Substitutions in an antibody Fv designed against a DsrE family protein

The binder covered a surface formed by two helices, a strand and nearby loops on a DsrE family protein from Chloroflexota. The helices offered small and aliphatic side chains mixed with asparagines, while the rim presented acidic residues and exposed backbone. All structures and outcomes here were computed, with effects on binding read from models of the complex and not measured.

Target sequence: MGQVMIHLSRGKEDVERATLAFVVANAGLTAGQDSTILLTLDAVWLATQGYTDGMQASDFAPLSNVISGFIANGGKVWVCGACAKPRAIDASHLIEGATMVGAVAAVEALVGGAQTLSF

Starting heavy and light variable domains: VH: QVQLQQSGPRLVRPSQTLSLTCAISGDSVSNRGRFWSWIRQSPSRGLEWLGRTLVRSKPNNYYAVSVKSRITVNPDTSRNQFTLQLNSVTPEDTALYYCARRRVSINFSLPFDYWGQGTLVTVSS VL: QSALTQPASVSGSPGQSITISCTGTSSNIGSYNFVSWYQQHPDKAPKVLLYDVSKRASGVSSRFSGSKSGNTASLTISGLQAEDQADYHCSSYAKKQQIVFGGGTKLTVL

Residues were numbered sequentially along each chain, and those labelled heavy or light belong to the binder. At the start, CDR-H3 lay against the helices, with heavy Val104 on target Leu29, Thr30 and Asn73, and heavy Phe108 on target Val66 and Gly69. Heavy Arg32 and Ser57 engaged target Asp34, and the light chain covered the target helix from Asn65 to Ala72. Each variant was compared with its parent, the best design up to that point.

The variant heavy p.Asn60Leu/light p.Asn33Phe scored far below the starting design. Heavy Asn60 in CDR-H2 had only grazed target Gly74, as light Asn33 in CDR-L1 had target Asn65. With both amides replaced by hydrophobic groups, the Fv could not be placed reliably. Such faint original contacts did not explain so large a loss.

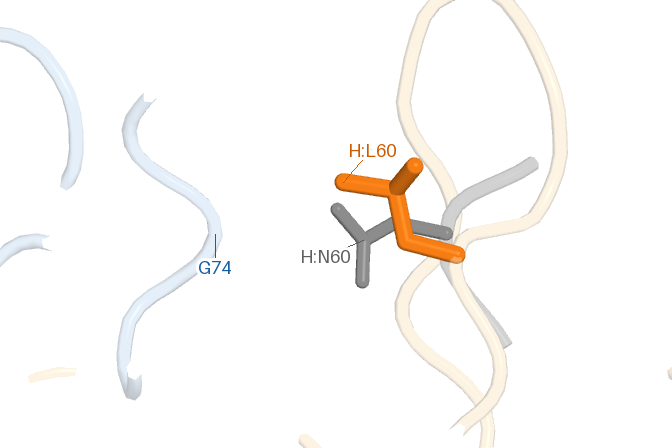
Heavy p.Asn60Leu is shown near target Gly74, with the old side chain in gray, the new one in orange and the target in blue. Throughout, dashed lines are the polar contacts of just the one model drawn; some don't hold up in repeat predictions, and the text doesn't count them.

With heavy p.Val104Asp/light p.Asn33Leu, predicted binding was much weaker. Heavy Val104 had nestled against target Leu29, Thr30 and Asn73, and the variant gave no dependable model of the complex. Burying a carboxylate on this uncharged patch would probably be costly, although the light-chain substitution may also have contributed.

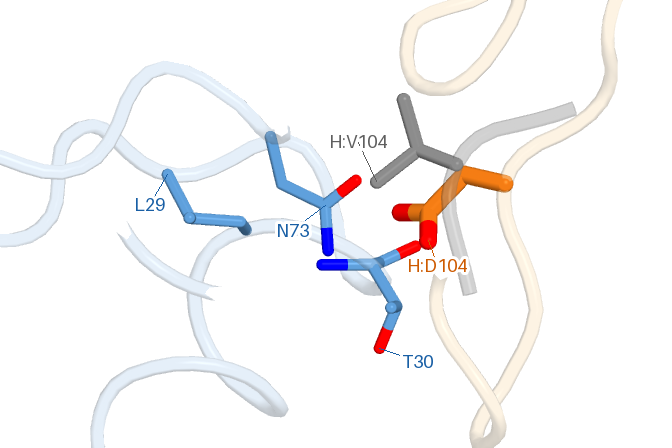
Heavy p.Val104Asp is overlaid on the parent's pose beside target Leu29, Thr30 and Asn73.

Heavy p.Ser57Phe/light p.Asn33Arg was predicted to be harmful. Heavy Ser57 in CDR-H2 had hydrogen-bonded to target Asp34 through both backbone and side chain. Phenylalanine is bulky and lacks a hydroxyl, a plausible reason for the loss, but the variant's placement was uncertain and the two substitutions were not separated.

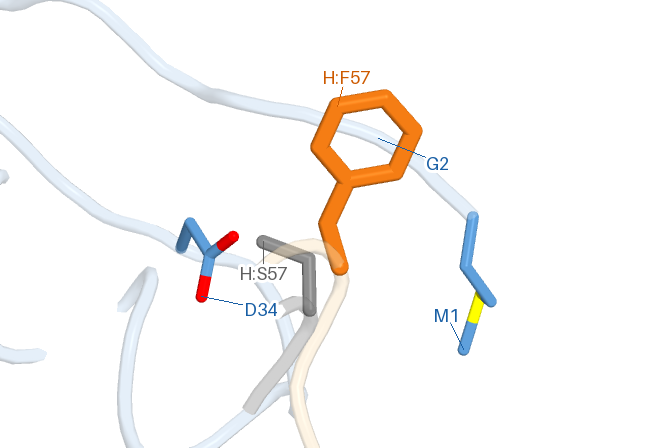
Heavy p.Ser57Phe appears with target Met1, Gly2 and Asp34.

Heavy p.Gly33Thr scored above the starting design and became the parent. The glycine, in CDR-H1, had made no consistent contact, whereas threonine rested against target Thr30. The backbone hydrogen bond from heavy Ser57 to target Asp34 disappeared. The added packing, perhaps together with a less flexible loop, apparently outweighed that loss.

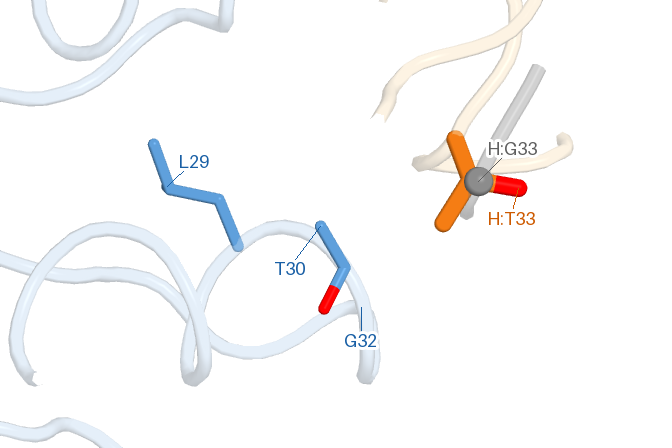
Heavy p.Gly33Thr is drawn with target Leu29, Thr30 and Gly32.

Heavy p.Ser105Gln left predicted binding about the same and was not kept. This CDR-H3 residue had hydrogen-bonded through its backbone to target Asn26 and Asn73, and glutamine retained the bond to Asn73. Elsewhere, light Asn33 gained a hydrogen bond to target Asn65, and light Lys95 met target Glu96. A position that works through its backbone may be fairly indifferent to its side chain.

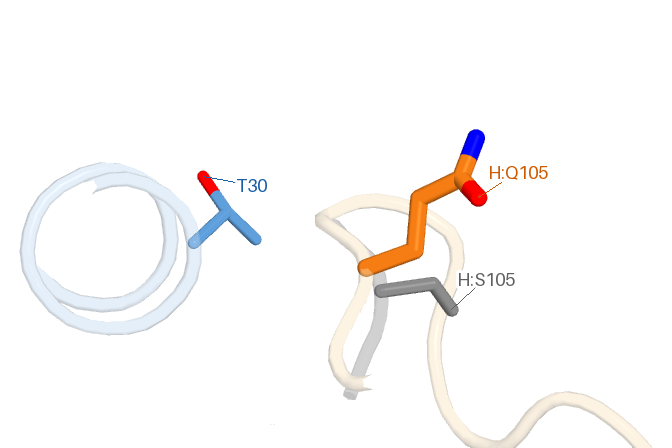
Heavy p.Ser105Gln is shown beside target Thr30.

The substitution heavy p.Arg52Trp was predicted to be harmless but offered no advantage, so the parent stayed. Heavy Arg52 in CDR-H2 had donated a hydrogen bond to the backbone of target Ala72, while tryptophan found no lasting contact. That bond therefore seemed to contribute little.

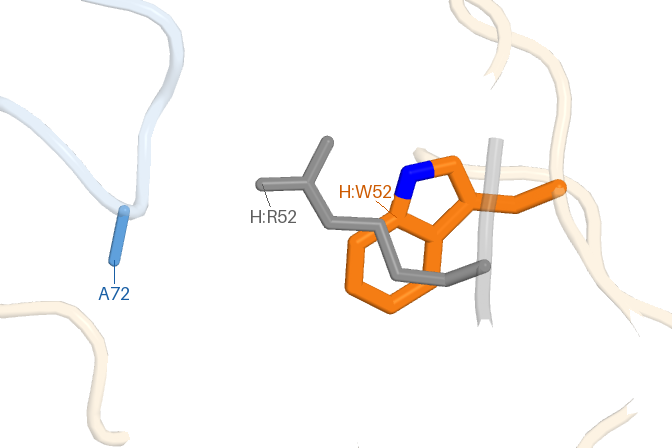
Heavy p.Arg52Trp is shown with target Ala72.

Predicted binding was stronger with light p.Lys96Asn/p.Gln97Thr, and both CDR-L3 substitutions were carried forward. Light Lys96 had only brushed target Glu96, but asparagine packed against it. Light Gln97 had leaned on target Ile71, whereas threonine just reached Ile71 and Glu96. New hydrogen bonds also linked heavy Arg56 to the backbone of target Gln33, light Tyr32 to target Ser68, and light Tyr93 to that serine's backbone. The shorter side chains may have let the whole Fv settle more favorably, though neither could be credited alone.

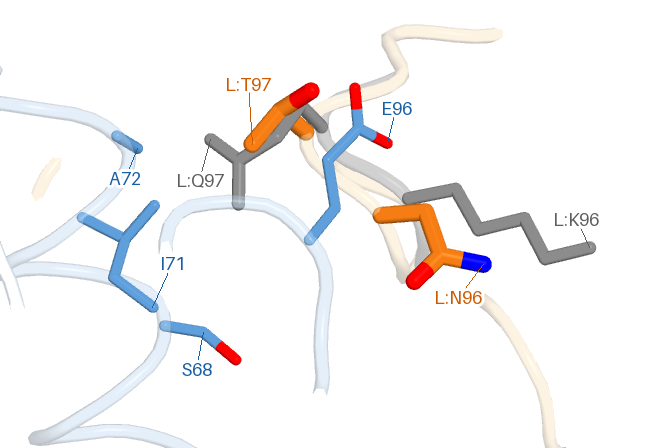
Light p.Lys96Asn/p.Gln97Thr appears with target Ser68, Ile71, Ala72 and Glu96.

Heavy p.Arg56Ile/heavy p.Ser57His/light p.Ser31Gln fell far below the new parent. Heavy Arg56 in CDR-H2 had hydrogen-bonded to the target backbone at Leu29, Gln33 and Asn73, heavy Ser57 to target Asp34, and the backbone of light Ser31 in CDR-L1 to target Asn65. No trustworthy arrangement emerged for the variant. An isoleucine side chain cannot donate hydrogen bonds to carbonyls as arginine does, which probably accounted for part of the drop.

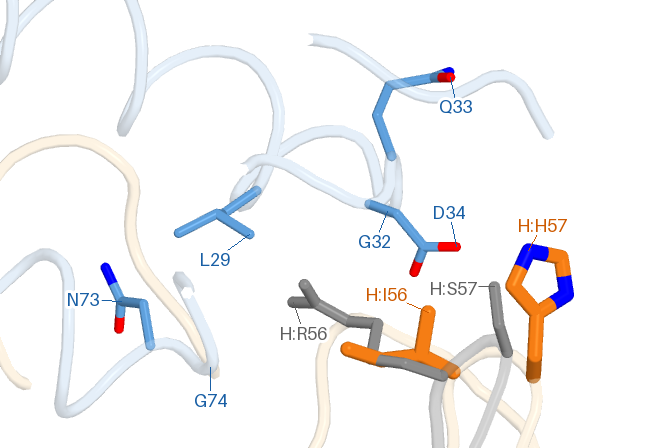
Heavy p.Arg56Ile/p.Ser57His is superimposed on the parent's pose among target Leu29, Gln33, Asp34 and Asn73.

Heavy p.Phe35Ile/p.Ser105Thr/p.Phe108Leu was predicted to be helpful, and this variant became the parent. Heavy Phe35 in CDR-H1 had lain against target Ala72 and Asn73, while isoleucine only skimmed Ala72. Heavy Thr105 preserved the backbone hydrogen bond to target Asn73. Heavy Phe108 had by now shifted onto target Ala72, and leucine sat instead on Val66 and Gly69. Light Asn33 and Phe34 gained contacts with target Asn65, while light Tyr32 and Tyr93 gave up some around target Ser68 and Ala72. Smaller aliphatic groups may have fitted this helix better than aromatic rings, but the gain belonged to the three substitutions together.

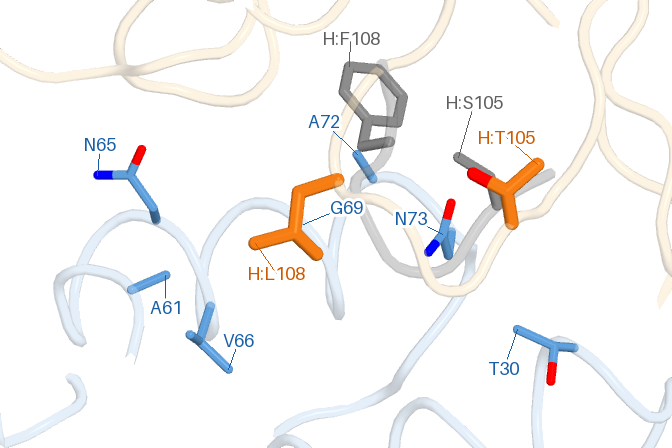
Heavy p.Ser105Thr/p.Phe108Leu is drawn with target residues including Thr30, Val66, Gly69, Ala72 and Asn73.

Heavy p.Ile106Arg/light p.Tyr32Glu weakened predicted binding. Heavy Ile106 in CDR-H3 had been in marginal contact with target Asn26 and Thr30; arginine bonded to the former through its backbone and packed against the latter. In CDR-L1, light Tyr32 had covered target Asn65, and glutamate hydrogen-bonded to target Ser68 instead. Despite some added packing elsewhere, light Asn33 lost its backbone bond to target Asn65 and light Asn96 its packing on target Glu96. Those losses, or the cost of stripping water from the new charges, may have outweighed the gains.

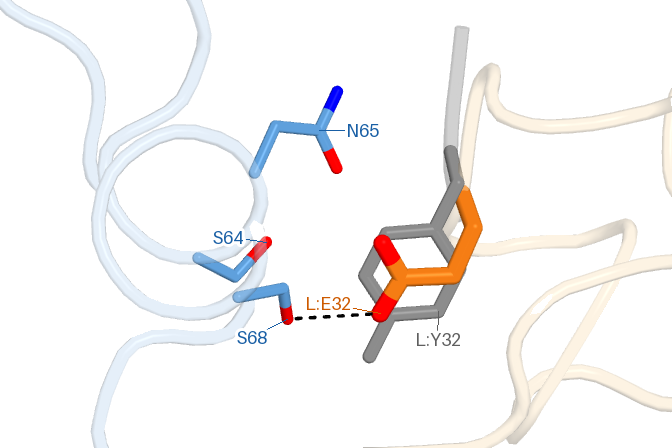
Light p.Tyr32Glu is shown beside target Ser64, Asn65 and Ser68.

The combination heavy p.Arg32Trp/heavy p.Val104Met/light p.Tyr93Ser scored far below the parent. At heavy position 32 in CDR-H1, tryptophan still covered target Met1 and Gly32 and added Gln33, but could not replace the salt bridge to target Asp34. Heavy Met104 touched the same residues as valine had. Light Ser93 in CDR-L3 lost the tyrosine's contact with target Ser68, and heavy Arg56 lost its bond to the backbone of target Asn73. Packing apparently did not make up for the missing polar interactions.

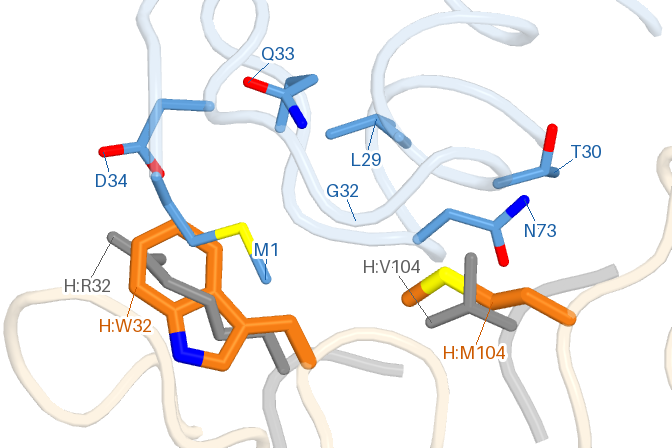
Heavy p.Arg32Trp/p.Val104Met appears with target Met1, Leu29, Thr30, Gly32, Gln33, Asp34 and Asn73.

For heavy p.Thr33Gly/p.Arg56Thr/p.Asn60Lys, predicted binding was much weaker. Heavy Thr33 had lightly touched target Leu29, Thr30 and Gly32, and heavy Asn60 target Gly74, while heavy Arg56 had bonded to the target backbone at Gln33 and Asn73. The new contacts were too uncertain to read. Threonine was probably too short to stand in for arginine, and restoring glycine also undid an earlier helpful substitution.

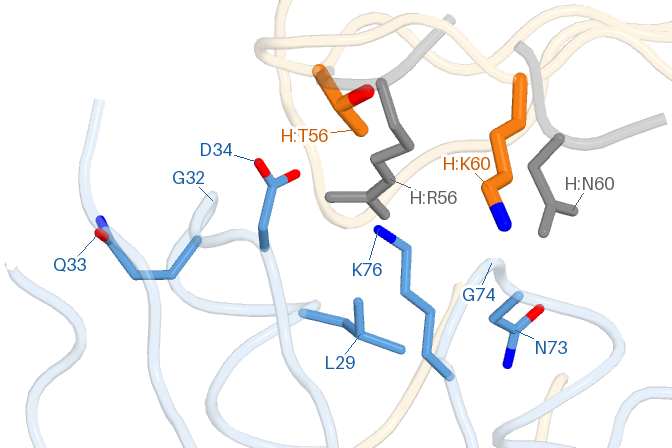
Heavy p.Arg56Thr/p.Asn60Lys is shown with target residues including Gln33, Asn73, Gly74 and Lys76.

Heavy p.Arg32Tyr/heavy p.Arg56Ser/light p.Asn33Tyr was predicted to be very harmful. It removed both the arginine paired with target Asp34 and the one bonded to the backbone of target Gln33 and Asn73. It also replaced light Asn33, whose backbone had bonded to target Asn65. The Fv had no well-defined position, plausibly because neighboring polar anchors were lost together.

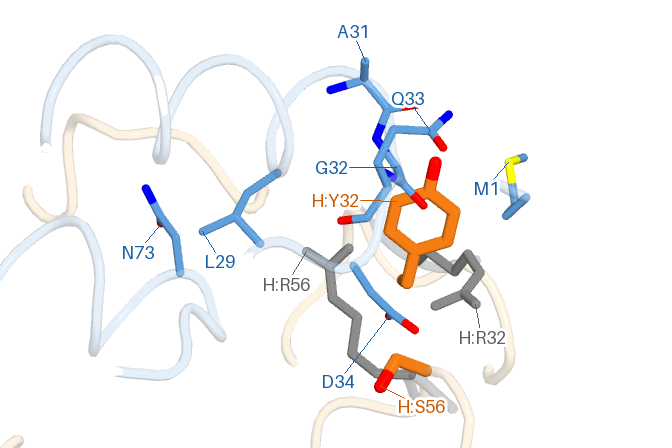
Heavy p.Arg32Tyr/p.Arg56Ser is laid over the parent's pose near target Met1, Gly32, Gln33, Asp34 and Asn73.

Heavy p.Arg56His/p.Ser57Tyr scored far below the parent. Histidine merely brushed target Leu29, Gln33, Asp34 and Gly74, without the arginine's bonds to the backbone. Tyrosine lay against target Met1 and Asp34 in place of the serine's hydrogen bond, and heavy Arg32 lost its salt bridge as well. The rings seemed to disrupt the polar network around target Asp34.

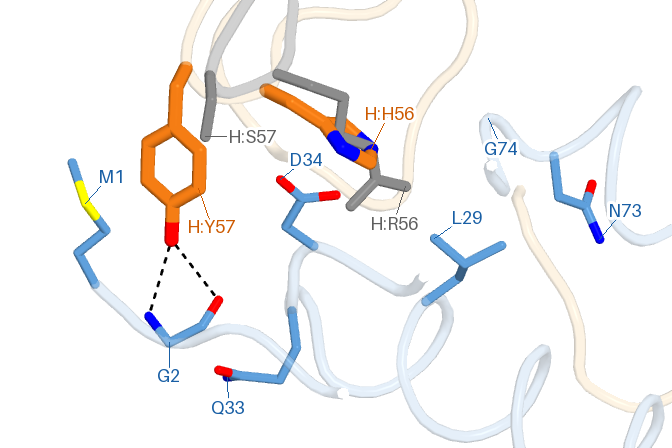
Heavy p.Arg56His/p.Ser57Tyr is drawn with target Met1, Leu29, Gln33, Asp34, Asn73 and Gly74.

The best design overall carried heavy p.Gly33Thr/p.Phe35Ile/p.Ser105Thr/p.Phe108Leu and light p.Lys96Asn/p.Gln97Thr. Its predicted binding was much stronger than that of the starting design, and its interface was modelled with confidence.

Final sequences: VH: QVQLQQSGPRLVRPSQTLSLTCAISGDSVSNRTRIWSWIRQSPSRGLEWLGRTLVRSKPNNYYAVSVKSRITVNPDTSRNQFTLQLNSVTPEDTALYYCARRRVTINLSLPFDYWGQGTLVTVSS VL: QSALTQPASVSGSPGQSITISCTGTSSNIGSYNFVSWYQQHPDKAPKVLLYDVSKRASGVSSRFSGSKSGNTASLTISGLQAEDQADYHCSSYAKNTQIVFGGGTKLTVL

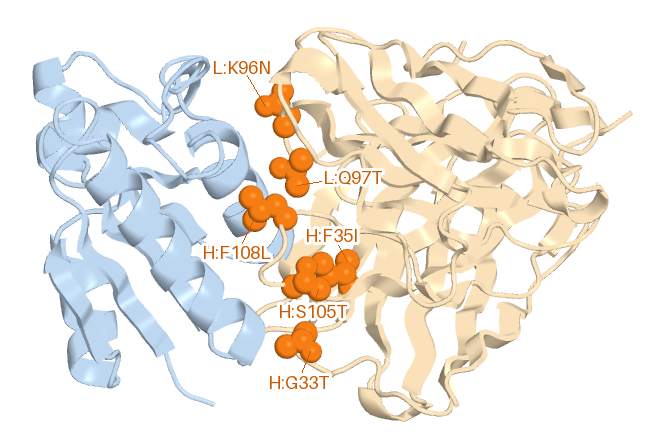
The whole final complex is shown with the target in pale blue, the binder in pale orange and the side chains that differ from the start as orange spheres.

Taken together, the predictions favored a polar grip on target Asp34 and the nearby backbone: heavy Arg32 for the salt bridge, a small hydroxyl at heavy Ser57, and a long hydrogen-bond donor at heavy Arg56. Every variant that replaced one of these scored below its parent, although none was changed alone. On the helices they favored modest, uncharged side chains, with heavy Thr33 near target Thr30, heavy Val104 on target Leu29, Thr30 and Asn73, and heavy Leu108 on target Val66 and Gly69. Heavy position 105 accepted serine, glutamine or threonine while its backbone held target Asn73.

In the light chain, the predictions favored keeping residues 31 to 34 against target Asn65 and Tyr93 on target Ser68, with short polar residues at 96 and 97 near target Glu96. The changes to avoid, all inferred from combined substitutions, were aromatic rings crowded around target Asp34, shorter replacements for heavy Arg56, larger or hydrophobic replacements for light Asn33, and new charges against the helices.